Researcher: The target is a Panacea domain-containing protein from Bacillales: MAYNAVNVASNIINNMHEKNLPLDHIKLQKLLYFFAVEYFKLNENFPFKQQIEKWKLGPVVRDVYNEYKFKGSSSIESPTVQFTFEDGIFKTSKIKSEELTYADEALLNEIIDKYGVLNSFRLVDITHEEDVWKEAKSKIEKREENLFYTNEDFNRIIGSTVNGE

The starting nanobody, numbered sequentially along its chain, is: QVQLQESGGGLVQAGGSLRLSCAASERAFRRYLMGWFRQAPGREREFLAQIGPLGKSTYYAESVKDRTTISRDNAKNTVYLEMNNLNADDTGIYFCAAIGGLIFVRRGRYDYWGQGTQVTVSS

Co-folded model of the target and the binder:
Amino acid sequence: MAYNAVNVASNIINNMHEKNLPLDHIKLQKLLYFFAVEYFKLNENFPFKQQIEKWKLGPVVRDVYNEYKFKGSSSIESPTVQFTFEDGIFKTSKIKSEELTYADEALLNEIIDKYGVLNSFRLVDITHEEDVWKEAKSKIEKREENLFYTNEDFNRIIGSTVNGE
Amino acid sequence: QVQLQESGGGLVQAGGSLRLSCAASERAFRRYLMGWFRQAPGREREFLAQIGPLGKSTYYAESVKDRTTISRDNAKNTVYLEMNNLNADDTGIYFCAAIGGLIFVRRGRYDYWGQGTQVTVSS
Repeated sequence: MAYNAVNVASNIINNMHEKNLPLDHIKLQKLLYFFAVEYFKLNENFPFKQQIEKWKLGPVVRDVYNEYKFKGSSSIESPTVQFTFEDGIFKTSKIKSEELTYADEALLNEIIDKYGVLNSFRLVDITHEEDVWKEAKSKIEKREENLFYTNEDFNRIIGSTVNGE
Repeated sequence: QVQLQESGGGLVQAGGSLRLSCAASERAFRRYLMGWFRQAPGREREFLAQIGPLGKSTYYAESVKDRTTISRDNAKNTVYLEMNNLNADDTGIYFCAAIGGLIFVRRGRYDYWGQGTQVTVSS
């Protein structure tokens, strides 16, 4: 069963905090994206319930964007708090982490160790170098909606040919 | 680190078929995405096909997708390439290759390469 990307975002936020690594909303999206592509490489299926969209600053999960856009350029140090109303009682809780398998938790940790130390614009540049994003650039500039990363896009990203010269 | 060894090359008649094998070292084979490439004399190396670690996802170059099949047997640590309806343009050295690490950290997407096996198509 696919994971909820909003909950996986909580896994990333908590892991980054434990490692004392700064995290903004741009980096959060890129770490989600790198997890999705590496997950797809290993498991040959897409990890999230939500789709990933092609935006000006690279890949974005819209539900996660909506939860964290209020932070602007500020550091994200904990998951967003949700408010619920049950039986006349007003409750608060942080958005919970996903129950990742041991293998997926290890993958996420490796991704954070390798990419989490890079600044957000470096991560954006990595995604901009991909042909899949470049080919969509004119549509992105025209503000077309629903530009999704597909399974074929992921296959191209993972195994794009580097011809020896 | 994975070590790769191609086999199954040789002389093939036009219109015939080839079936290549690539044996991989036992270490972590199931973690590698595998690909096949070829290089004709005087030309650049050309991507042919790739297959995911579990064998569920495949991706083929447009020029060969209608006559090419990639497969793998993880119990034997082996990846295969089958190509039908061969012609002289299919002559070249065929390489097996693997991706084992995180793909966004490194330049170049295939980290490990076999020595290659020669395929010659006679008319």

None of these binders has been made or tested; all structures and binding effects are computed predictions.

The first round is Ser57Trp + Ile103Thr. Binder Ser57, in CDR2, contacts target Glu44; Ile103, in CDR3, packs against target Val37, Ile157 and Ile158 and bonds to Glu38 through its backbone. What is the predicted impact on binding strength?

Modeller: Predicted strength decreases. Trp57 adds contacts with target Phe40, Asn151 and Asn155, but Thr103, while gaining a hydrogen bond to Glu38, loses both target isoleucines. That lost hydrophobic packing may outweigh the gains. The starting design remains the current lead.

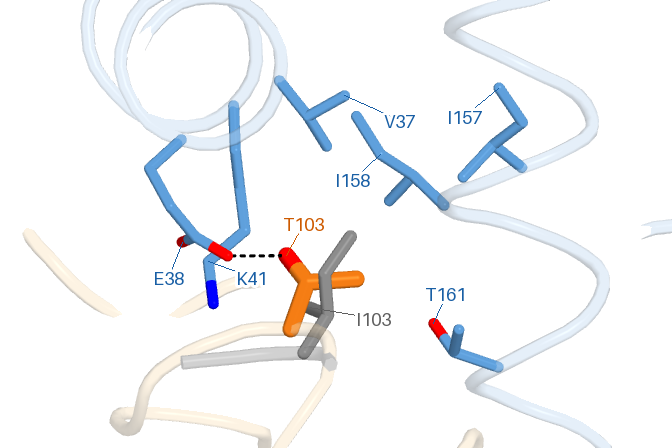
Ile103Thr near target Val37, Glu38, Ile157 and Ile158, with the old side chain gray, the new one orange and target residues blue. Here and below, any dashes link polar atoms that lie close in one sampled model; some don't hold up in repeat predictions, and the text doesn't count them.

Researcher: Next is Leu54Asn + Ile103Thr. Binder Leu54, in CDR2, rests on target Asn43 and Glu44, and Ile103 on the hydrophobic patch around target Val37. Does this variant hold on more tightly?

Modeller: Seemingly not; its predicted grip loosens greatly, and no reliable pose emerges. Threonine may again be too small and polar for that patch, though the two mutations can't be separated.

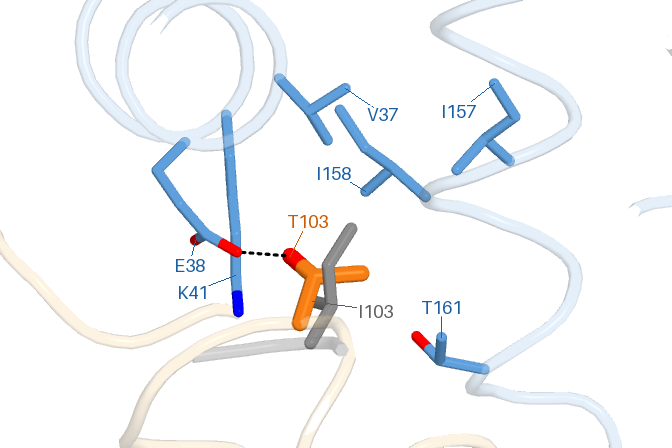
Ile103Thr beside target Val37, Glu38, Ile157 and Ile158.

Researcher: In Leu54Pro + Ser57Gly, both original binder residues touch target Glu44 and hydrogen-bond to it through their backbones. Better, worse or a tie?

Modeller: Worse, by prediction, with an uncertain pose. Proline has no backbone NH to donate and glycine adds flexibility, so either could unsettle CDR2's hold on target Glu44.

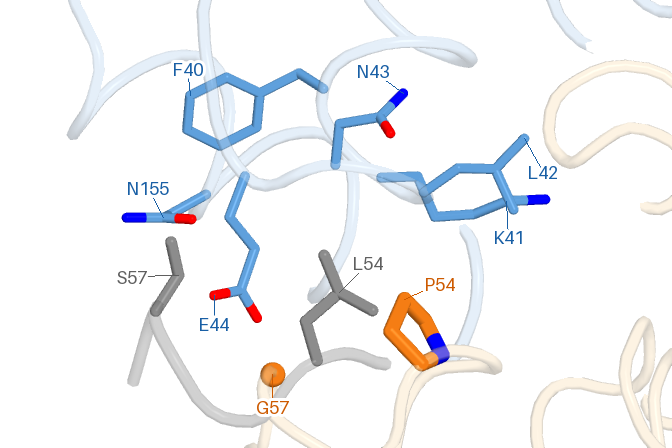
Leu54Pro + Ser57Gly with target Asn43, Glu44 and Asn155.

Researcher: Does Gly55Asn + Ile103Val hurt or help? Binder Gly55 makes another backbone bond to target Glu44, and Ile103 lies against target Val37, Ile157 and Ile158.

Modeller: It is predicted to hurt, and the binder's placement is unclear. Valine is a carbon shorter and may fill the patch less well, while the CDR2 turn may prefer glycine's backbone freedom.

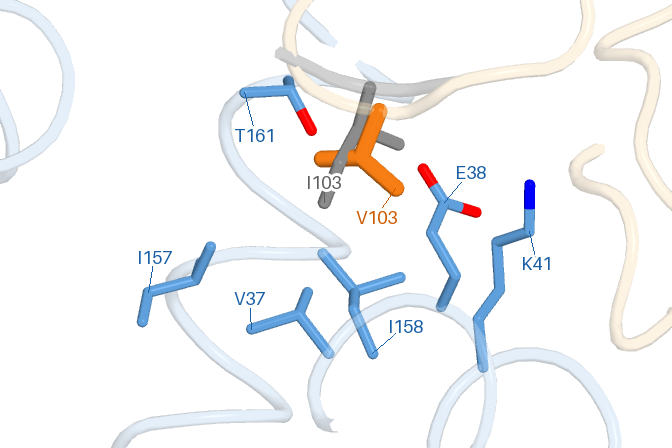
Ile103Val among target Val37, Ile157 and Ile158.

Researcher: Could you assess whether Arg31Tyr + Tyr110Arg makes a better or worse binder? Binder Arg31, in CDR1, only grazes target Leu42; Tyr110, in CDR3, lies against target Gly159.

Modeller: A much worse binder is predicted, without a dependable pose. A flat ring may suit the exposed backbone at a glycine better than a flexible, charged chain does, but those few contacts hardly explain such a drop.

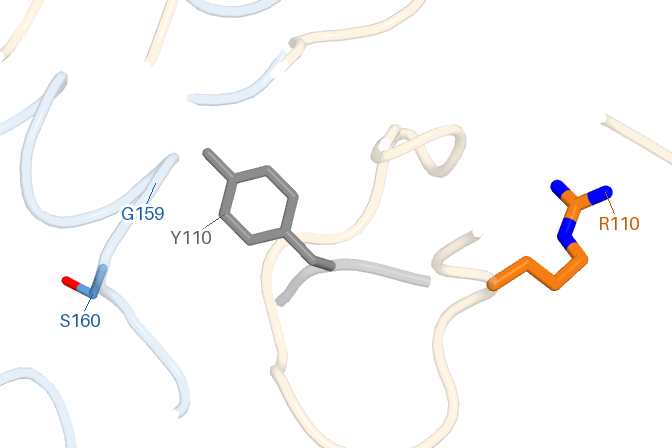
Tyr110Arg near target Gly159 and Ser160, with the designs superimposed.

Researcher: Characterise the outcome of Tyr59Trp + Leu102Asp. Binder Tyr59, in CDR2, touches target Asn155 and Arg156; Leu102, in CDR3, packs against target Glu38, Glu110, Lys114 and Tyr115.

Modeller: Impaired binding is expected, and the pose is unresolved. Aspartate would remove hydrophobic surface and put a negative charge near two target glutamates. The larger ring at 59 could also contribute.

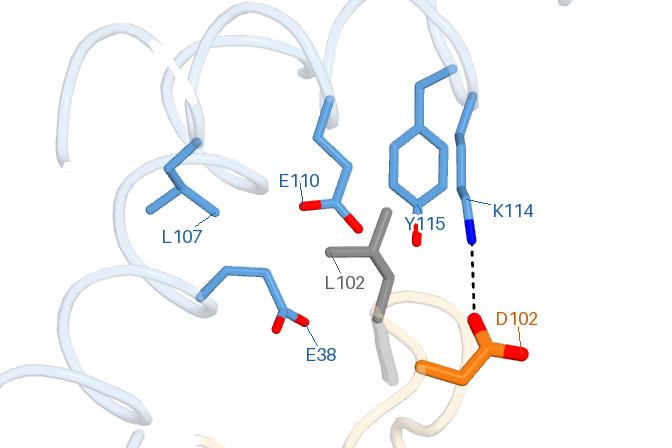
Leu102Asp with target Glu38, Glu110, Lys114 and Tyr115.

Researcher: What impact does Ile103Tyr + Arg109Phe have? Binder Ile103 occupies the patch by target Val37, and Arg109, also in CDR3, hydrogen-bonds to the backbone of target Ile157.

Modeller: Computed binding strength decreases, with no trustworthy pose. Tyrosine may be too bulky for the patch, and phenylalanine's side chain cannot form that hydrogen bond.

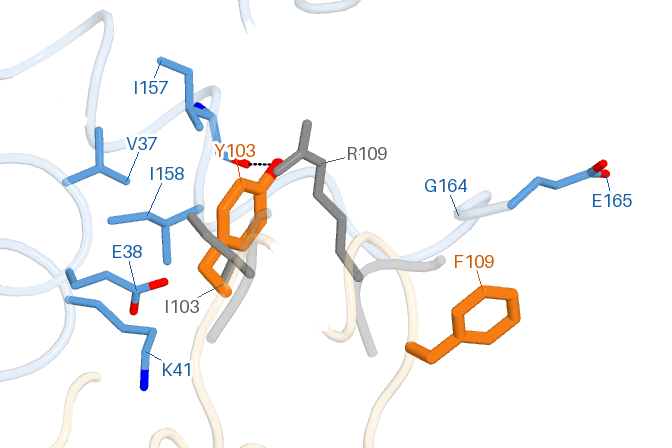
Ile103Tyr + Arg109Phe near target Val37, Ile157, Ile158 and Glu165.

Researcher: Now Pro53Glu + Phe104Leu. Binder Pro53, in CDR2, meets target Lys41 and Glu44. Phe104, in CDR3, nestles among target Tyr33, Phe34, Val37, Tyr115, Ile126, Glu130 and Ile157. Is the hold tighter?

Modeller: Seemingly not; the modelled grip loosens and the pose is in doubt. Leucine probably underfills that aromatic-rich pocket, and Glu53 would give up proline's rigidity while bringing like charge near target Glu44.

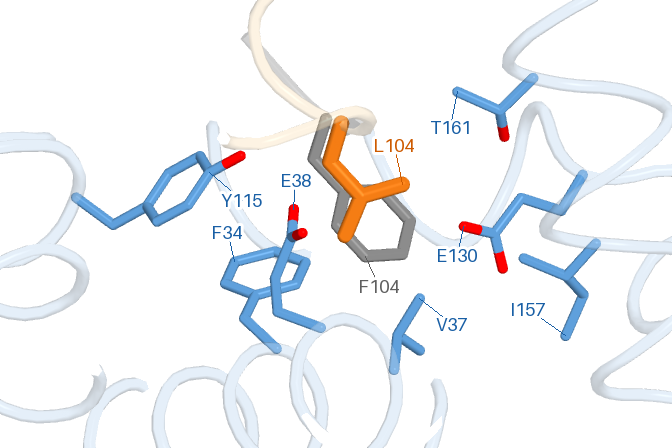
Phe104Leu among target Phe34, Val37, Tyr115 and Ile157.

Researcher: How would you tag Leu54Asn + Ile99Leu: better, worse or tie? Binder Leu54 leans on target Asn43 and Glu44, while Ile99, in CDR3, just brushes target Ile158 and Gly159.

Modeller: Far better, in the predictions, so both mutations enter the current lead. Asn54 hydrogen-bonds to the backbone of target Asn43, and Leu99 packs against target Val162. Binder Phe47 and Gln50 now engage target Asn163, although some contacts with target Asn155 and Ile158 go. Closer engagement of the target's C-terminal stretch may be the benefit. Asn54 also featured in round two's steep decline, so its effect needs to be read alongside its partner mutation.

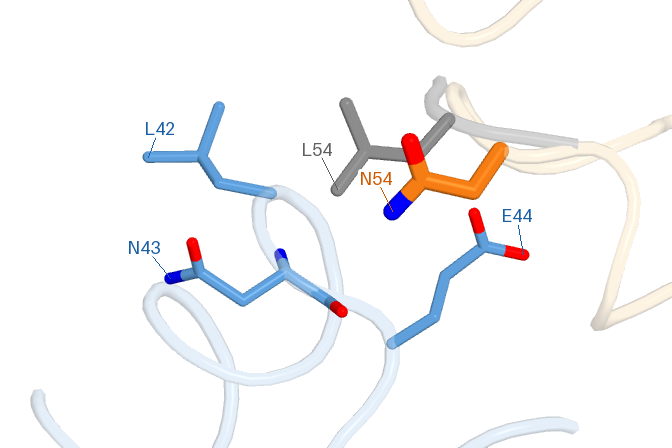
Leu54Asn beside target Leu42, Asn43 and Glu44.

Researcher: On that lead, does Lys56Arg + Ile103Leu help or hurt? Binder Lys56, in CDR2, contacts target Glu44, and Ile103 now packs against target Ile158, Thr161 and Val162.

Modeller: It hurts predicted binding. Yet both positions keep their partners, Arg56 adds a hydrogen bond to target Asn43's backbone, and Leu103 adds target Lys41. The contacts don't account for the decline.

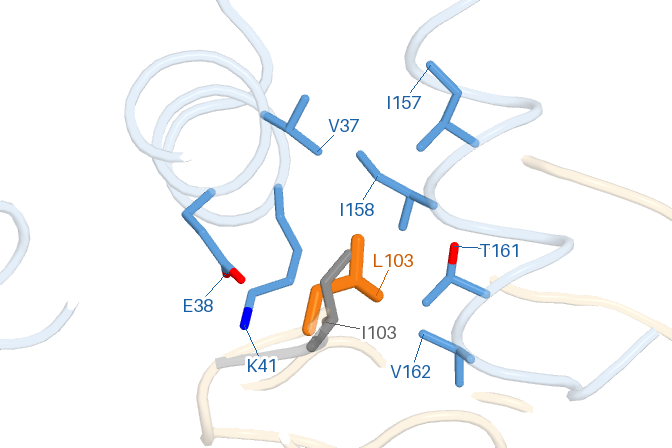
Ile103Leu with target Lys41, Ile158, Thr161 and Val162.

Researcher: Does Gly52Ala + Gly55Leu give a better or worse binder? In CDR2, Gly52 scarcely reaches target Glu44, and Gly55 bonds to it through the backbone.

Modeller: A worse one, as modelled. Ala52 only skims target Lys41, and Leu55 has no stable contact. Binder Arg31 gains a salt bridge to target Glu110, but Pro53 loses target Glu44 and Gln50 its bond to target Asn163. Side chains in place of these glycines may distort the turn.

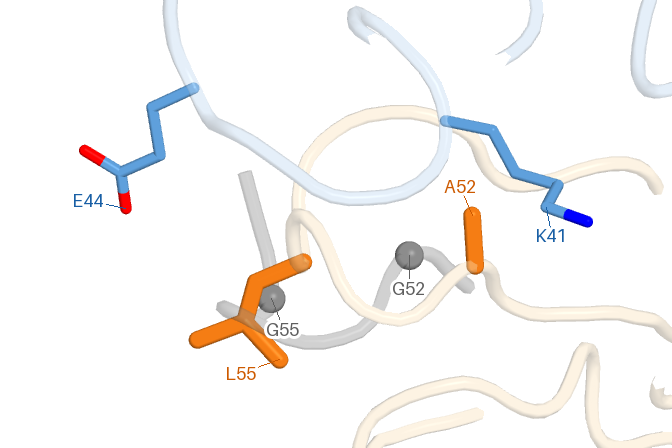
Gly52Ala + Gly55Leu near target Lys41 and Glu44.

Researcher: What is the binding outcome of Leu102Tyr + Ile103Phe? Binder Leu102 sits against target Glu38, Glu110, Ile111 and Lys114, and Ile103 against target Ile158, Thr161 and Val162.

Modeller: Severely impaired binding is predicted. The pose shifts: Tyr102 finds no lasting partner, Phe103 moves to target Glu110, and binder Phe47 and Gln50 release target Asn163. Two rings are probably more than the original site can accommodate.

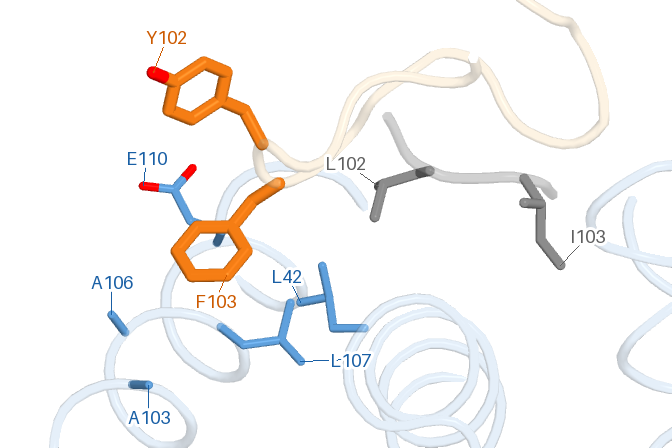
Leu102Tyr + Ile103Phe near target Leu42, Leu107 and Glu110, with the designs superimposed.

Researcher: Take Pro53Trp + Tyr110Thr. Binder Pro53 touches target Leu42 and Glu44; Tyr110 now packs against target Val162 and hydrogen-bonds to Asn163. How does binding strength respond?

Modeller: It falls sharply in the predictions, and no convincing pose is found. Tryptophan may crowd the CDR2 contact, while threonine is probably too short to do both of tyrosine's jobs.

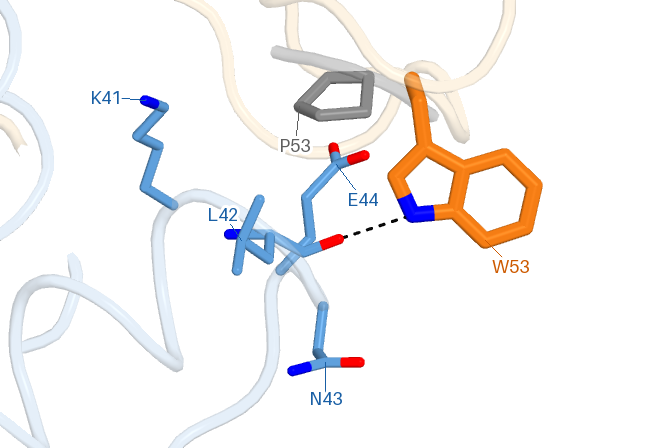
Pro53Trp beside target Lys41, Leu42 and Glu44.

Researcher: Does Val105Leu + Arg107Gln hold on more tightly? In CDR3, Val105 touches target Lys114 and Tyr115, with a backbone bond to the latter, and Arg107 rests on target Thr161.

Modeller: Seemingly yes; the predicted grip tightens, and both join the current lead. Leu105 keeps packing against target Tyr115 and reaches Ile126, while Gln107 makes no persistent contact. The longer hydrophobic side chain may compensate for lost backbone bonds, including those from binder Gly108 to target Thr161 and Val162, but neither mutation is seen alone.

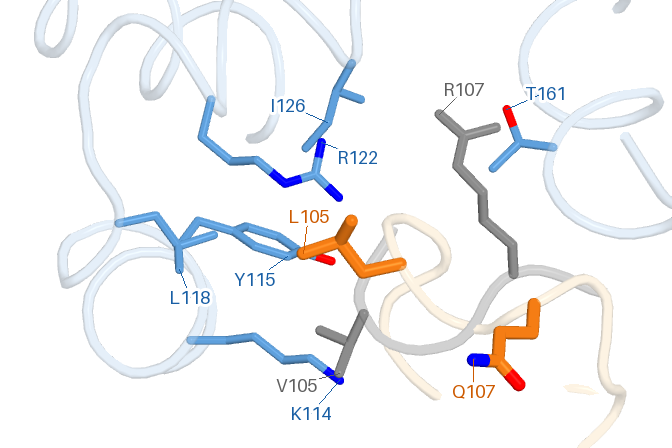
Val105Leu + Arg107Gln with target Lys114, Tyr115, Ile126 and Thr161.

Researcher: Better, worse or tie for Asn54His + Arg109Glu? In this lead, binder Asn54 has just its backbone bond to target Glu44, and Arg109 hardly touches target Val162.

Modeller: Better, as computed, and both carry forward. His54 keeps that bond, adds one to target Leu42's backbone and packs against Asn43 and Glu44. Glu109 has no regular partner, and binder Leu105 loses target Tyr115. Histidine plausibly combines the packing of leucine with the hydrogen bonding of asparagine, though the charge reversal at 109 may matter too.

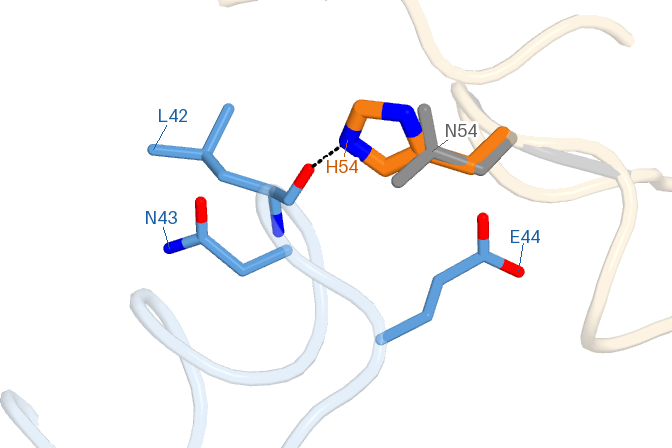
Asn54His alongside target Leu42, Asn43 and Glu44.

Researcher: Does Ser57His + Gly101Trp hurt or help? Binder Ser57 bonds to target Glu44 through both backbone and side chain, and Gly101, in CDR3, makes a backbone bond to target Lys41.

Modeller: It is expected to hurt badly, and the pose cannot be trusted. Tryptophan may not fit where the binder's backbone runs so close to the target, and histidine may not reproduce serine's short-range bond.

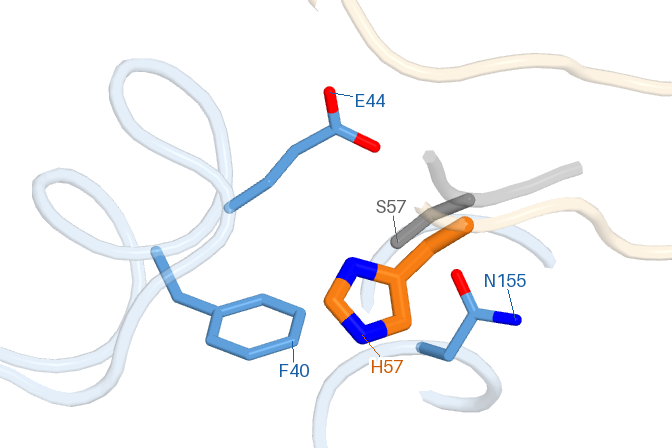
Ser57His near target Phe40, Glu44 and Asn155.

Researcher: And does Pro53Asn + Phe104Val make a better or worse binder? Binder Pro53 packs against target Lys41, Leu42 and Glu44; Phe104 against target Phe34, Val37, Tyr115, Ile126 and Ile157.

Modeller: A far worse binder, by prediction. Asn53 retains only target Leu42. Val104 keeps target Phe34 and Tyr115 and adds Glu38, but loses Val37, Ile126 and Ile157. As in round eight, an underfilled pocket is a likely cause, though both rounds also replace the proline.

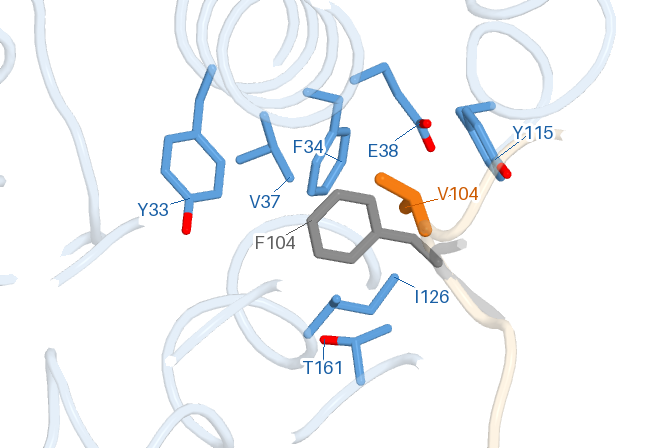
Phe104Val among target Phe34, Val37, Glu38, Tyr115 and Ile126.

Researcher: Which design comes out best overall?

Modeller: The lead from round fifteen, carrying Leu54His + Ile99Leu + Val105Leu + Arg107Gln + Arg109Glu relative to the start. It is predicted to bind far better, with a confidently modelled interface. Its sequence is: QVQLQESGGGLVQAGGSLRLSCAASERAFRRYLMGWFRQAPGREREFLAQIGPHGKSTYYAESVKDRTTISRDNAKNTVYLEMNNLNADDTGIYFCAALGGLIFLRQGEYDYWGQGTQVTVSS

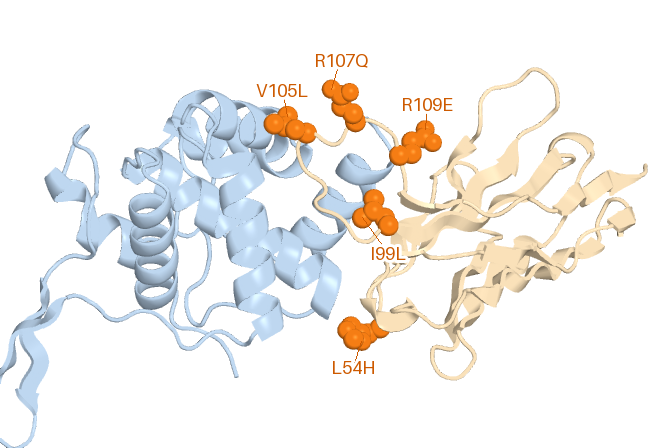
The final complex, with the target pale blue, the binder pale orange and side chains that differ from the start as orange spheres.

Researcher: What does this target want from a binder?

Modeller: The predictions favor a hydrophobic CDR3 of the right size. Binder Phe104 fills the pocket around target Phe34, Val37 and Tyr115, flanked by Leu102 against target Ile111 and Lys114, Ile103 against Ile158 and Val162, and Leu105 against Ile126.

They also favor a CDR2 whose backbone bonds to target Glu44 from positions 54 to 57, with rigid Pro53, a ring that can hydrogen-bond at 54, glycine at 55 and small, polar Ser57. At the target's C-terminal end, binder Leu99 and Tyr110 cover Val162, while Phe47, Gln50 and Tyr110 engage Asn163. Binder positions 107 and 109 need no steady contact.

The predictions argue against shrinking Phe104, putting charge or a ring at 102, replacing Ile103, Pro53 or Tyr110, and adding bulk at glycines 52, 55 and 101. Since every mutation came in a pair, these preferences are inferences, and extra contacts alone do not ensure better predicted binding.